# A nanobody against the helix and sheet of an IDEAL domain

The site on this IDEAL domain-containing protein poses a mixed chemical problem. A helix bearing glutamate, lysine and arginine lies beside strands rich in valine, leucine and aromatic residues. A binder has to cover nonpolar surface while leaving charges and backbone polar groups either paired or in water.

Target sequence: MYKNGFARSQMARSMSRETFLKYVATTIERQLQEWNASYAVVVLKLTDYHVWVNGTEEYYELSVAVDELEQLQKSSPYALDRHIWRLLQNQGLSIEKGYGDYIEFVMQ

Starting nanobody, 121 residues: QVQLVESGGGLVQPGGSLRLSCAASGFTYNNIADTWVRQAPGKGPEWIATISRNGRILYADSTKGRFTISRDNAKNTLYLQMTSLKPEDTALYYCARGPQPESTLPILIYRGPGTQVTVSS

Backbone model:
Amino acid sequence: MYKNGFARSQMARSMSRETFLKYVATTIERQLQEWNASYAVVVLKLTDYHVWVNGTEEYYELSVAVDELEQLQKSSPYALDRHIWRLLQNQGLSIEKGYGDYIEFVMQ
Amino acid sequence: QVQLVESGGGLVQPGGSLRLSCAASGFTYNNIADTWVRQAPGKGPEWIATISRNGRILYADSTKGRFTISRDNAKNTLYLQMTSLKPEDTALYYCARGPQPESTLPILIYRGPGTQVTVSS
């Protein structure tokens, strides 16, 4: 029951930086919503990409620099996902079992 | 030319109200998401509220119940009605906008220069 990273690798290679970030952020939002439907993710480009995660009584924020996003996109299929999940975890978000093997793949 | 211009800021006493507007022009995109963000001196940007392309509205907890976001698509104008204002609401308020294709969340890449709100007695 292992997740195939091949499709994600092809997305990372073919998508623009911003399209890839949208896809990853949407994936993260969907996973959060499986745990609590009230979660929402908002992304704004300023000098850096700012990401807010809003839930019931929870509010997290992080940023990803443009060059950092480029490096993560080129690094490995789930590097950007993992980076964002680690930043959220460091702020106190509990990471639980995800849908299918997603969290298992990301956190490897 | 894509342009967003905020207005309606100013000096107001604690407990007061203001209505901010954001007039948009030059957009050729369909399915737009609109957001209010504020930034106080020395702080990072703070998300306030978003209207998604399909009209779903989300509020940050810090302003929930006091601020109301709305959009008039015919006038291409976004609004933020603020009530029960506090000194900690003092900030530069700006709108941001971006295309939101189906099945994705938006990245808000167009923004205005902002309008200053100062809450002081």
């Amino acid at each position: 029951m292992y997740k195939n990273g091949f499709a994600r690798s092809q997305m990372a290679r073919s998508m623009s930086r911003e399209t890839f970030l949208k896809y990853v952020a949407t994936t993260i939002e969907r996973q959060l919503q499986e745990w609590n439907a009230s979660y929402a993710v908002v992304v704004l480009k300023l000098t850096d990409y700012h990401v807010w995660v809003n839930g019931t009584e929870e509010y997290y924020e992080l940023s990803v620099a443009v060059d950092e996003l480029e490096q993560l996109q080129k690094s490995s299929p789930y590097a950007l996902d993992r980076h964002i999940w680690r930043l959220l975890q460091n702020q106190g978000l509990s990471i639980e079992k995800g849908y299918g093997d997603y969290i298992e793949f990301v956190m490897q | 030319q894509v342009q967003l211009v905020e207005s309606g800021g100013g000096l107001v006493q604690p407990g007061g109200s203001l209505r901010l507007s954001c007039a948009a022009s030059g957009f050729t995109y369909n399915n737009i998401a609109d957001t209010w963000v504020r930034q106080a001196p020395g702080k990072g940007p703070e998300w306030i509220a978003t209207i998604s392309r399909n009209g779903r509205i989300l509020y940050a907890d810090s302003t929930k119940g006091r601020f109301t976001i709305s959009r008039d698509n015919a006038k291409n104008t976004l609004y933020l009605q603020m009530t029960s204002l506090k000194p900690e609401d003092t900030a530069l308020y700006y709108c941001a906008r971006g295309p939101q294709p189906e099945s994705t969340l938006p990245i808000l890449i167009y923004r205005g220069p902002g309008t200053q709100v100062t809450v002081s007695s």

Every structure and effect described here is computed, not measured. Numbering is sequential along each chain, with no antibody scheme. Each candidate carries mutations in the binder and is compared with the template, the best design so far.

## CDR3 along the helix and strand

When Pro106Met is applied, predicted binding weakens sharply, and the starting design remains the template. Pro106, in CDR3, only grazes target Val43, and the mutant cannot be placed reliably on the target. So light a contact hardly explains the loss, but the proline ring may hold the loop in shape.

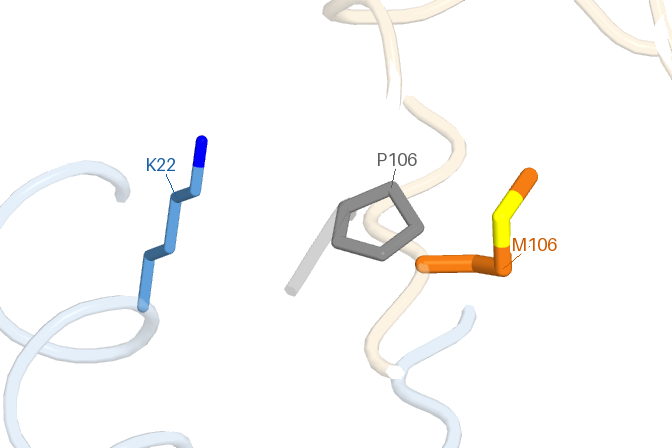
Pro106Met near target Lys22, with the old side chain in gray, the new one in orange and target residues in blue. Here and below, any dashes link polar atoms that lie close in one sampled model; the discussion ignores those that don't recur across predictions.

When Pro101Thr + Leu105Val is introduced, modelled binding improves greatly, and this candidate becomes the template. Position 101 brushes target Lys22 either way. Val105 gives up leucine's contact with target Val43 but keeps the packing on Ala25, Thr26, Glu29 and Val41 and the backbone hydrogen bond to Thr26. Binder Pro106 now pairs its backbone with target Val43, and both it and Leu108 reach target Val42. The shorter side chain may let the loop settle against the strand, though neither mutation is tested alone.

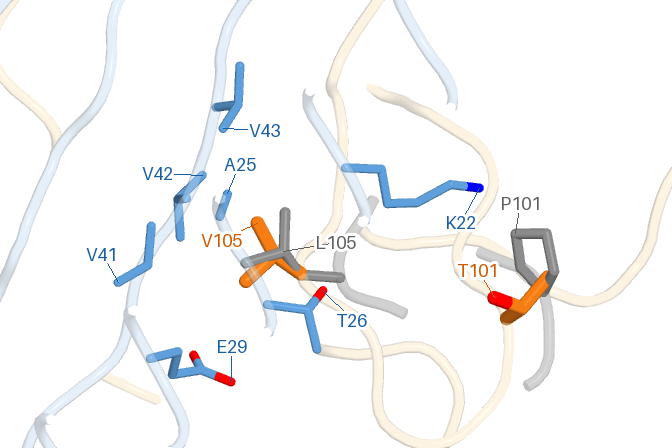
Pro101Thr + Leu105Val, with target Lys22, Ala25, Thr26, Glu29 and Val41 to Val43.

The binder is changed by Ser103Thr + Leu108Pro, and a severe impairment of binding is predicted. The template stays. Its Ser103 makes a backbone hydrogen bond to target Arg30, while Leu108 covers target Val42 and Leu44 and pairs with the backbone of Val43 and Lys45. The candidate has no dependable pose. Proline lacks an amide hydrogen and plausibly breaks that pairing.

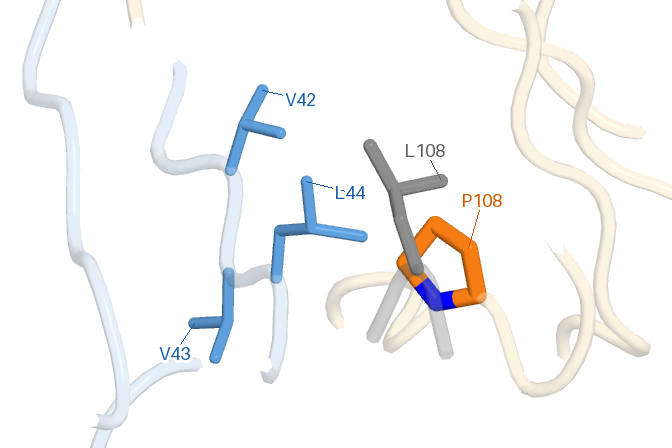
Leu108Pro beside target Val42, Val43 and Leu44.

## CDR2 and the rim of the site

Should Asn54Ser be made, recognition of the target is expected to continue essentially unaltered, so the mutation is not kept. Neither side chain at this CDR2 position holds a contact with the target. A new contact between binder Pro45 and target Leu44 brings no evident benefit.

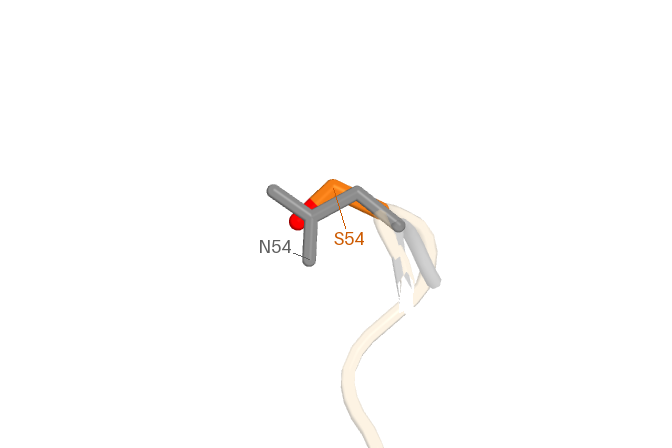
Asn54Ser, with no target residue near enough to draw.

Predicted affinity for the Arg53Ser + Ile109Asp candidate goes up, and both mutations are carried forward. Position 53 has no lasting contact before or after. Ile109 rests on target Lys45, which Asp109 only skims, and binder Thr104 loses its contact with target Lys22. The contacts do not explain the gain, although a less positive binder might suit these lysines.

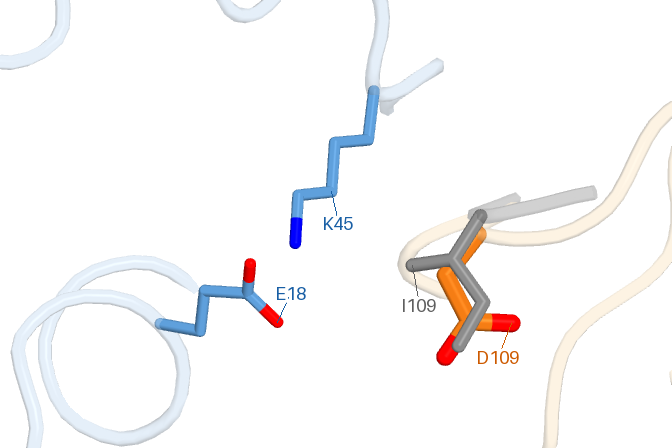
Ile109Asp with target Glu18 and Lys45.

## The helix face

The modelled complex suggests that Thr104Ser leaves binding much the same, and the template keeps threonine. Thr104 lies against target Thr26, whereas Ser104 lies against Lys22, a helical turn away. One contact appears to substitute for the other.

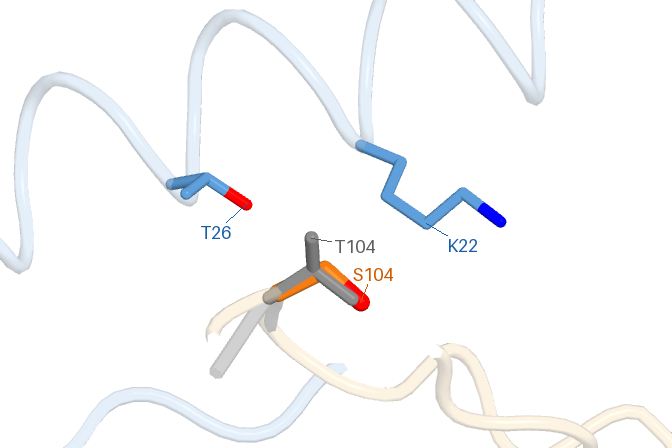
Thr104Ser with target Lys22 and Thr26.

When Val105Gly + Ile107Phe is applied, computed binding weakens markedly, and the pair is dropped. Gly105 retains only a faint touch on target Glu29 and Val41. Phe107 keeps isoleucine's contacts with target Lys22 and Val43 and trades Glu18 for Leu21, while binder Leu108 loses its backbone bond to target Lys45. Emptying the space between helix and strand is a likely cause, though this candidate cannot separate the mutations.

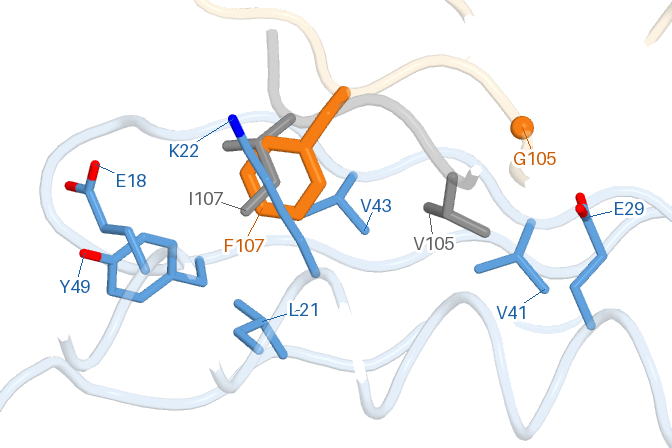
Val105Gly + Ile107Phe among target Glu18, Leu21, Lys22, Glu29, Val41 and Val43.

When Asp109Glu is introduced, predicted binding holds about steady, and aspartate stays. The longer side chain packs against target Lys45 but puts its negative charge near target Glu18, and binder Pro106 loses its backbone bond to target Val43. These effects may roughly cancel.

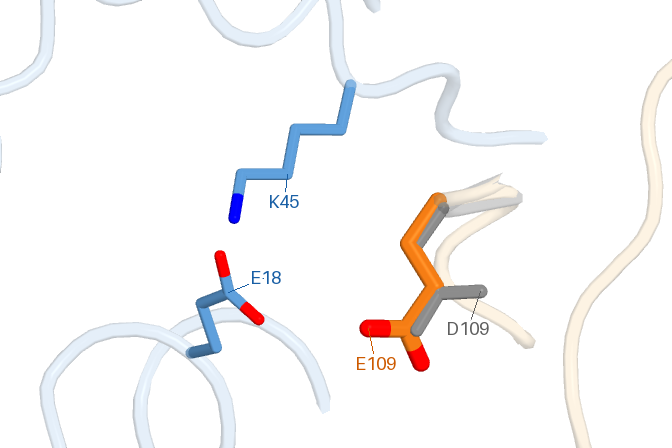
Asp109Glu with target Glu18 and Lys45.

## CDR2 and CDR3 across the sheet

The template is changed by Arg56Val + Val105Ser, and what follows is a large predicted loss of binding, so neither is kept. In the template, Arg56 lightly touches target Gln33 and Ala37 to Tyr39, while Val105 sits between helix and strand. No trustworthy pose emerges for the candidate. A small hydroxyl side chain probably replaces valine's nonpolar packing poorly, but losing the arginine may also matter.

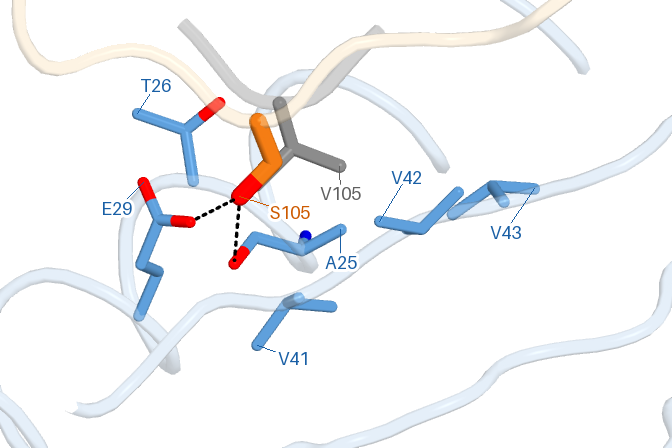
Val105Ser with target Ala25, Thr26, Glu29 and Val41 to Val43.

Should Tyr59Phe + Val105Ile be made, recognition is predicted to deteriorate badly, leaving the template as it is. Binder position 59 keeps its backbone hydrogen bond to target Asn54. Ile105, however, loses the helix contacts and packs on target Val42, and the bond between binder Pro106 and target Val43 disappears. Since leucine does reach the helix, size alone seems an insufficient explanation. Extra length combined with branching next to the backbone may be the difficulty.

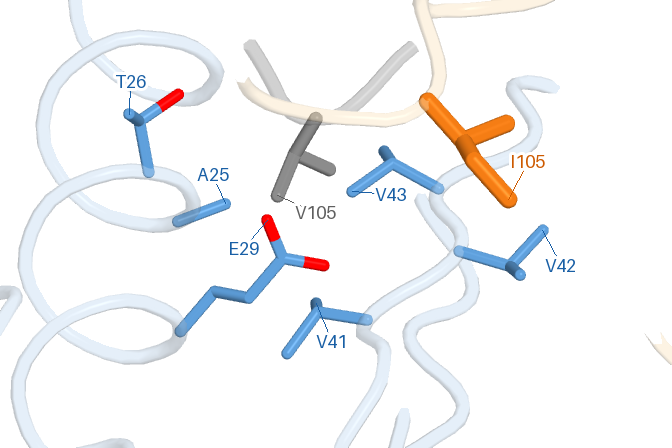
Val105Ile with target Ala25, Thr26, Glu29 and Val41 to Val43.

Predicted affinity for Ser52Leu rises, and this candidate becomes the template. Ser52, in CDR2, makes no stable contact, whereas leucine just reaches target Ala40 and Val42. Binder Arg56 now packs on target Ser38 and hydrogen-bonds to its backbone, and binder Thr35 gains a contact with target Trp52 as Pro45 loses one. Leucine suits this nonpolar patch and may also help seat its neighbors.

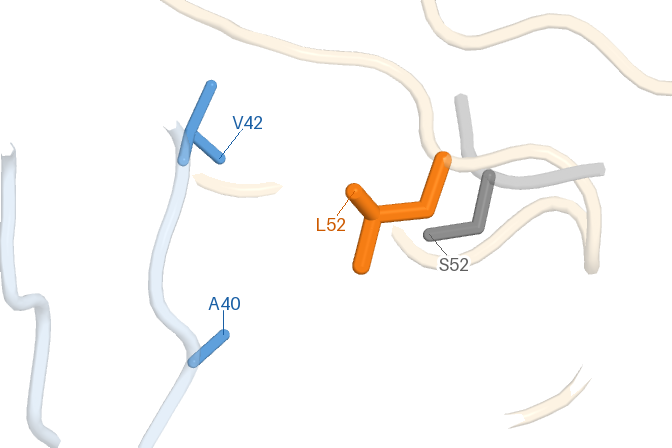
Ser52Leu with target Ala40 and Val42.

In the modelled complex, Ser103Thr + Ile107Phe makes little difference to binding, and the pair is not adopted. Thr103 preserves the backbone bond to target Arg30. Phe107 adds target Leu21 and Tyr49 to isoleucine's contacts, but binder Thr35 comes off target Trp52 and binder Val37 off target Leu44. Both mutations appear tolerated, which points toward Leu108Pro and Val105Gly as the damaging partners in the earlier pairs.

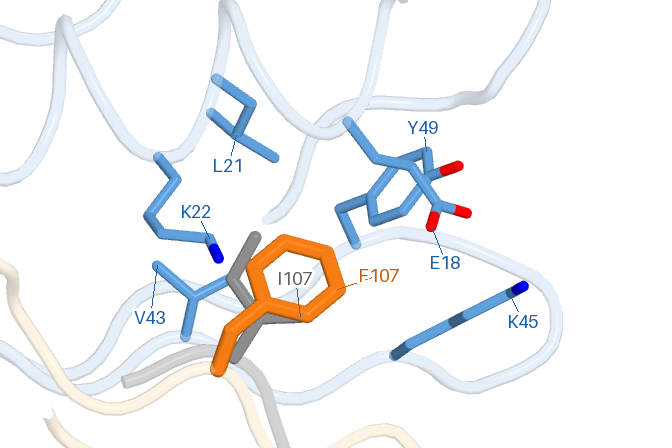
Ile107Phe among target Glu18, Leu21, Lys22, Val43, Lys45 and Tyr49.

When Tyr59Ser is applied, predicted binding persists almost unchanged, and the template retains tyrosine. The backbone hydrogen bond from this CDR2 position to target Asn54 is lost and serine makes no steady replacement, so neither that bond nor the ring seems essential.

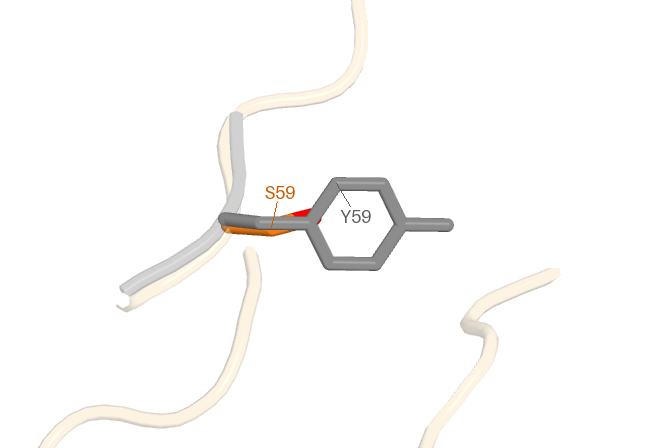
Tyr59Ser, with no target residue close enough to show.

## The center of CDR3

When Pro106Leu + Ile107Met is introduced, computed binding declines steeply, and the template stands. Leu106 keeps proline's contacts and adds a backbone bond to target Val41, while Met107 adds target Leu21. Binder Thr104 gains hydrogen bonds to target Glu29, but Ser103 loses its bond to target Arg30, and Thr35 and Val37 leave target Trp52. The local gains may come at the expense of the wider fit.

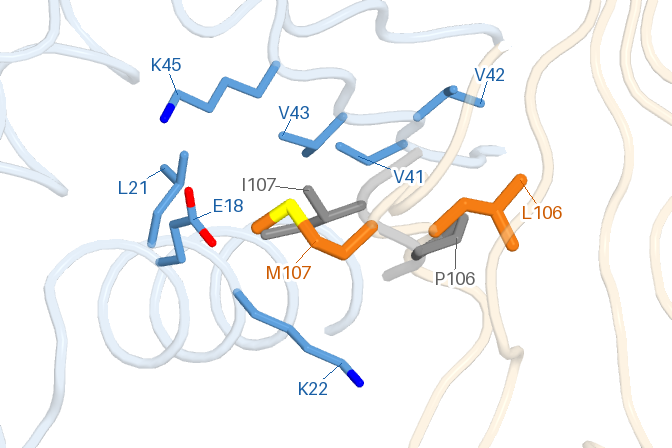
Pro106Leu + Ile107Met with target Glu18, Leu21, Lys22 and Val41 to Val43.

The binder is changed by Thr50Val + Pro106Val, with a strong impairment of predicted binding, and the candidate is set aside. Position 50 grazes target Val42 either way. Val106 keeps the backbone bond to target Val43 but no longer packs on Val42, and the same contacts with target Trp52 and Arg30 vanish again. Thr50Val is not isolated, yet every candidate lacking Pro106 fares much worse, consistent with a role for its ring in shaping the loop.

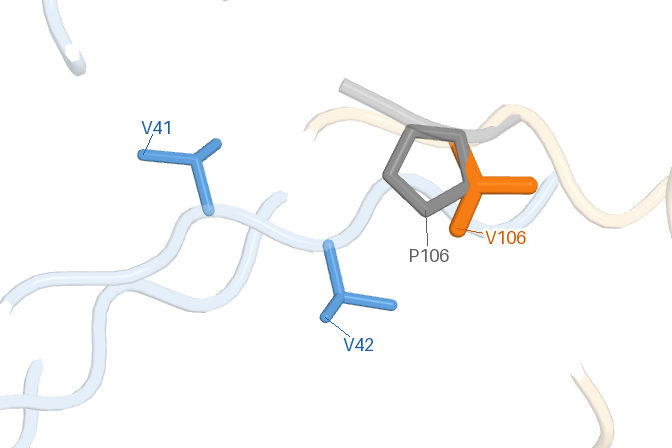
Pro106Val with target Val41 and Val42.

Should Val105Gly be made alone, recognition is expected to deteriorate greatly, so valine stays. Its contacts with target Ala25, Thr26, Glu29, Val41 and Val42 all go. The pose shifts, with binder Thr35 and Val37 leaving target Trp52 and binder Leu58 leaving target Ala40. This suggests that the valine anchors the nanobody well beyond its own surroundings.

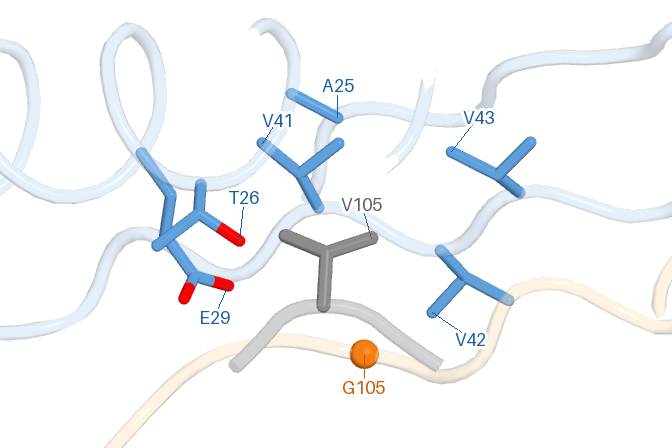
Val105Gly with target Ala25, Thr26, Glu29 and Val41 to Val43.

## The whole interface

The best design of the series carries Ser52Leu + Arg53Ser + Pro101Thr + Leu105Val + Ile109Asp. Its interface is modelled with confidence, and its predicted binding is far better than that of the start.

Final sequence: QVQLVESGGGLVQPGGSLRLSCAASGFTYNNIADTWVRQAPGKGPEWIATILSNGRILYADSTKGRFTISRDNAKNTLYLQMTSLKPEDTALYYCARGPQTESTVPILDYRGPGTQVTVSS

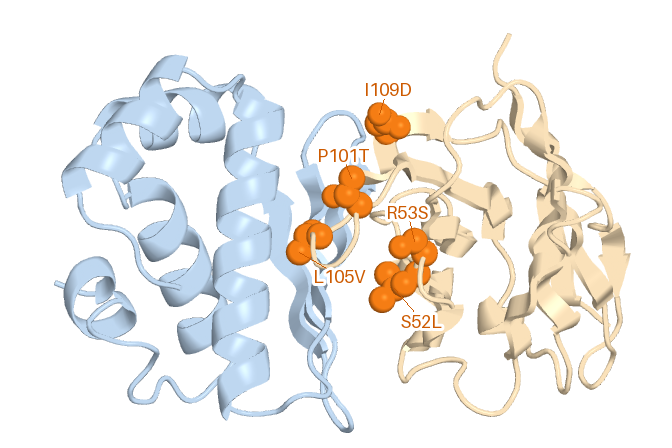
The final complex, with the target in pale blue, the binder in pale orange and side chains that differ from the start as orange spheres.

The predictions favor a binder whose CDR3 pairs with the target strand while packing against the helix. Valine is the preferred side chain at binder position 105, and proline at 106. Position 107 suits a sizeable hydrophobic residue, either isoleucine or phenylalanine. Leu108 supplies nonpolar packing and a backbone able to pair with target Val43 and Lys45.

Around this core, binder Thr35, Val37, Pro45 and Trp47 cover the surface around target Leu44, Leu46 and Trp52, and leucine is favored over serine at binder position 52. Positions 54, 59, 103, 104 and 109 tolerate the alternatives tried. The predictions argue against replacing Pro106 or putting glycine at 105 and, on evidence from paired mutations only, against serine or isoleucine at 105 and proline at 108.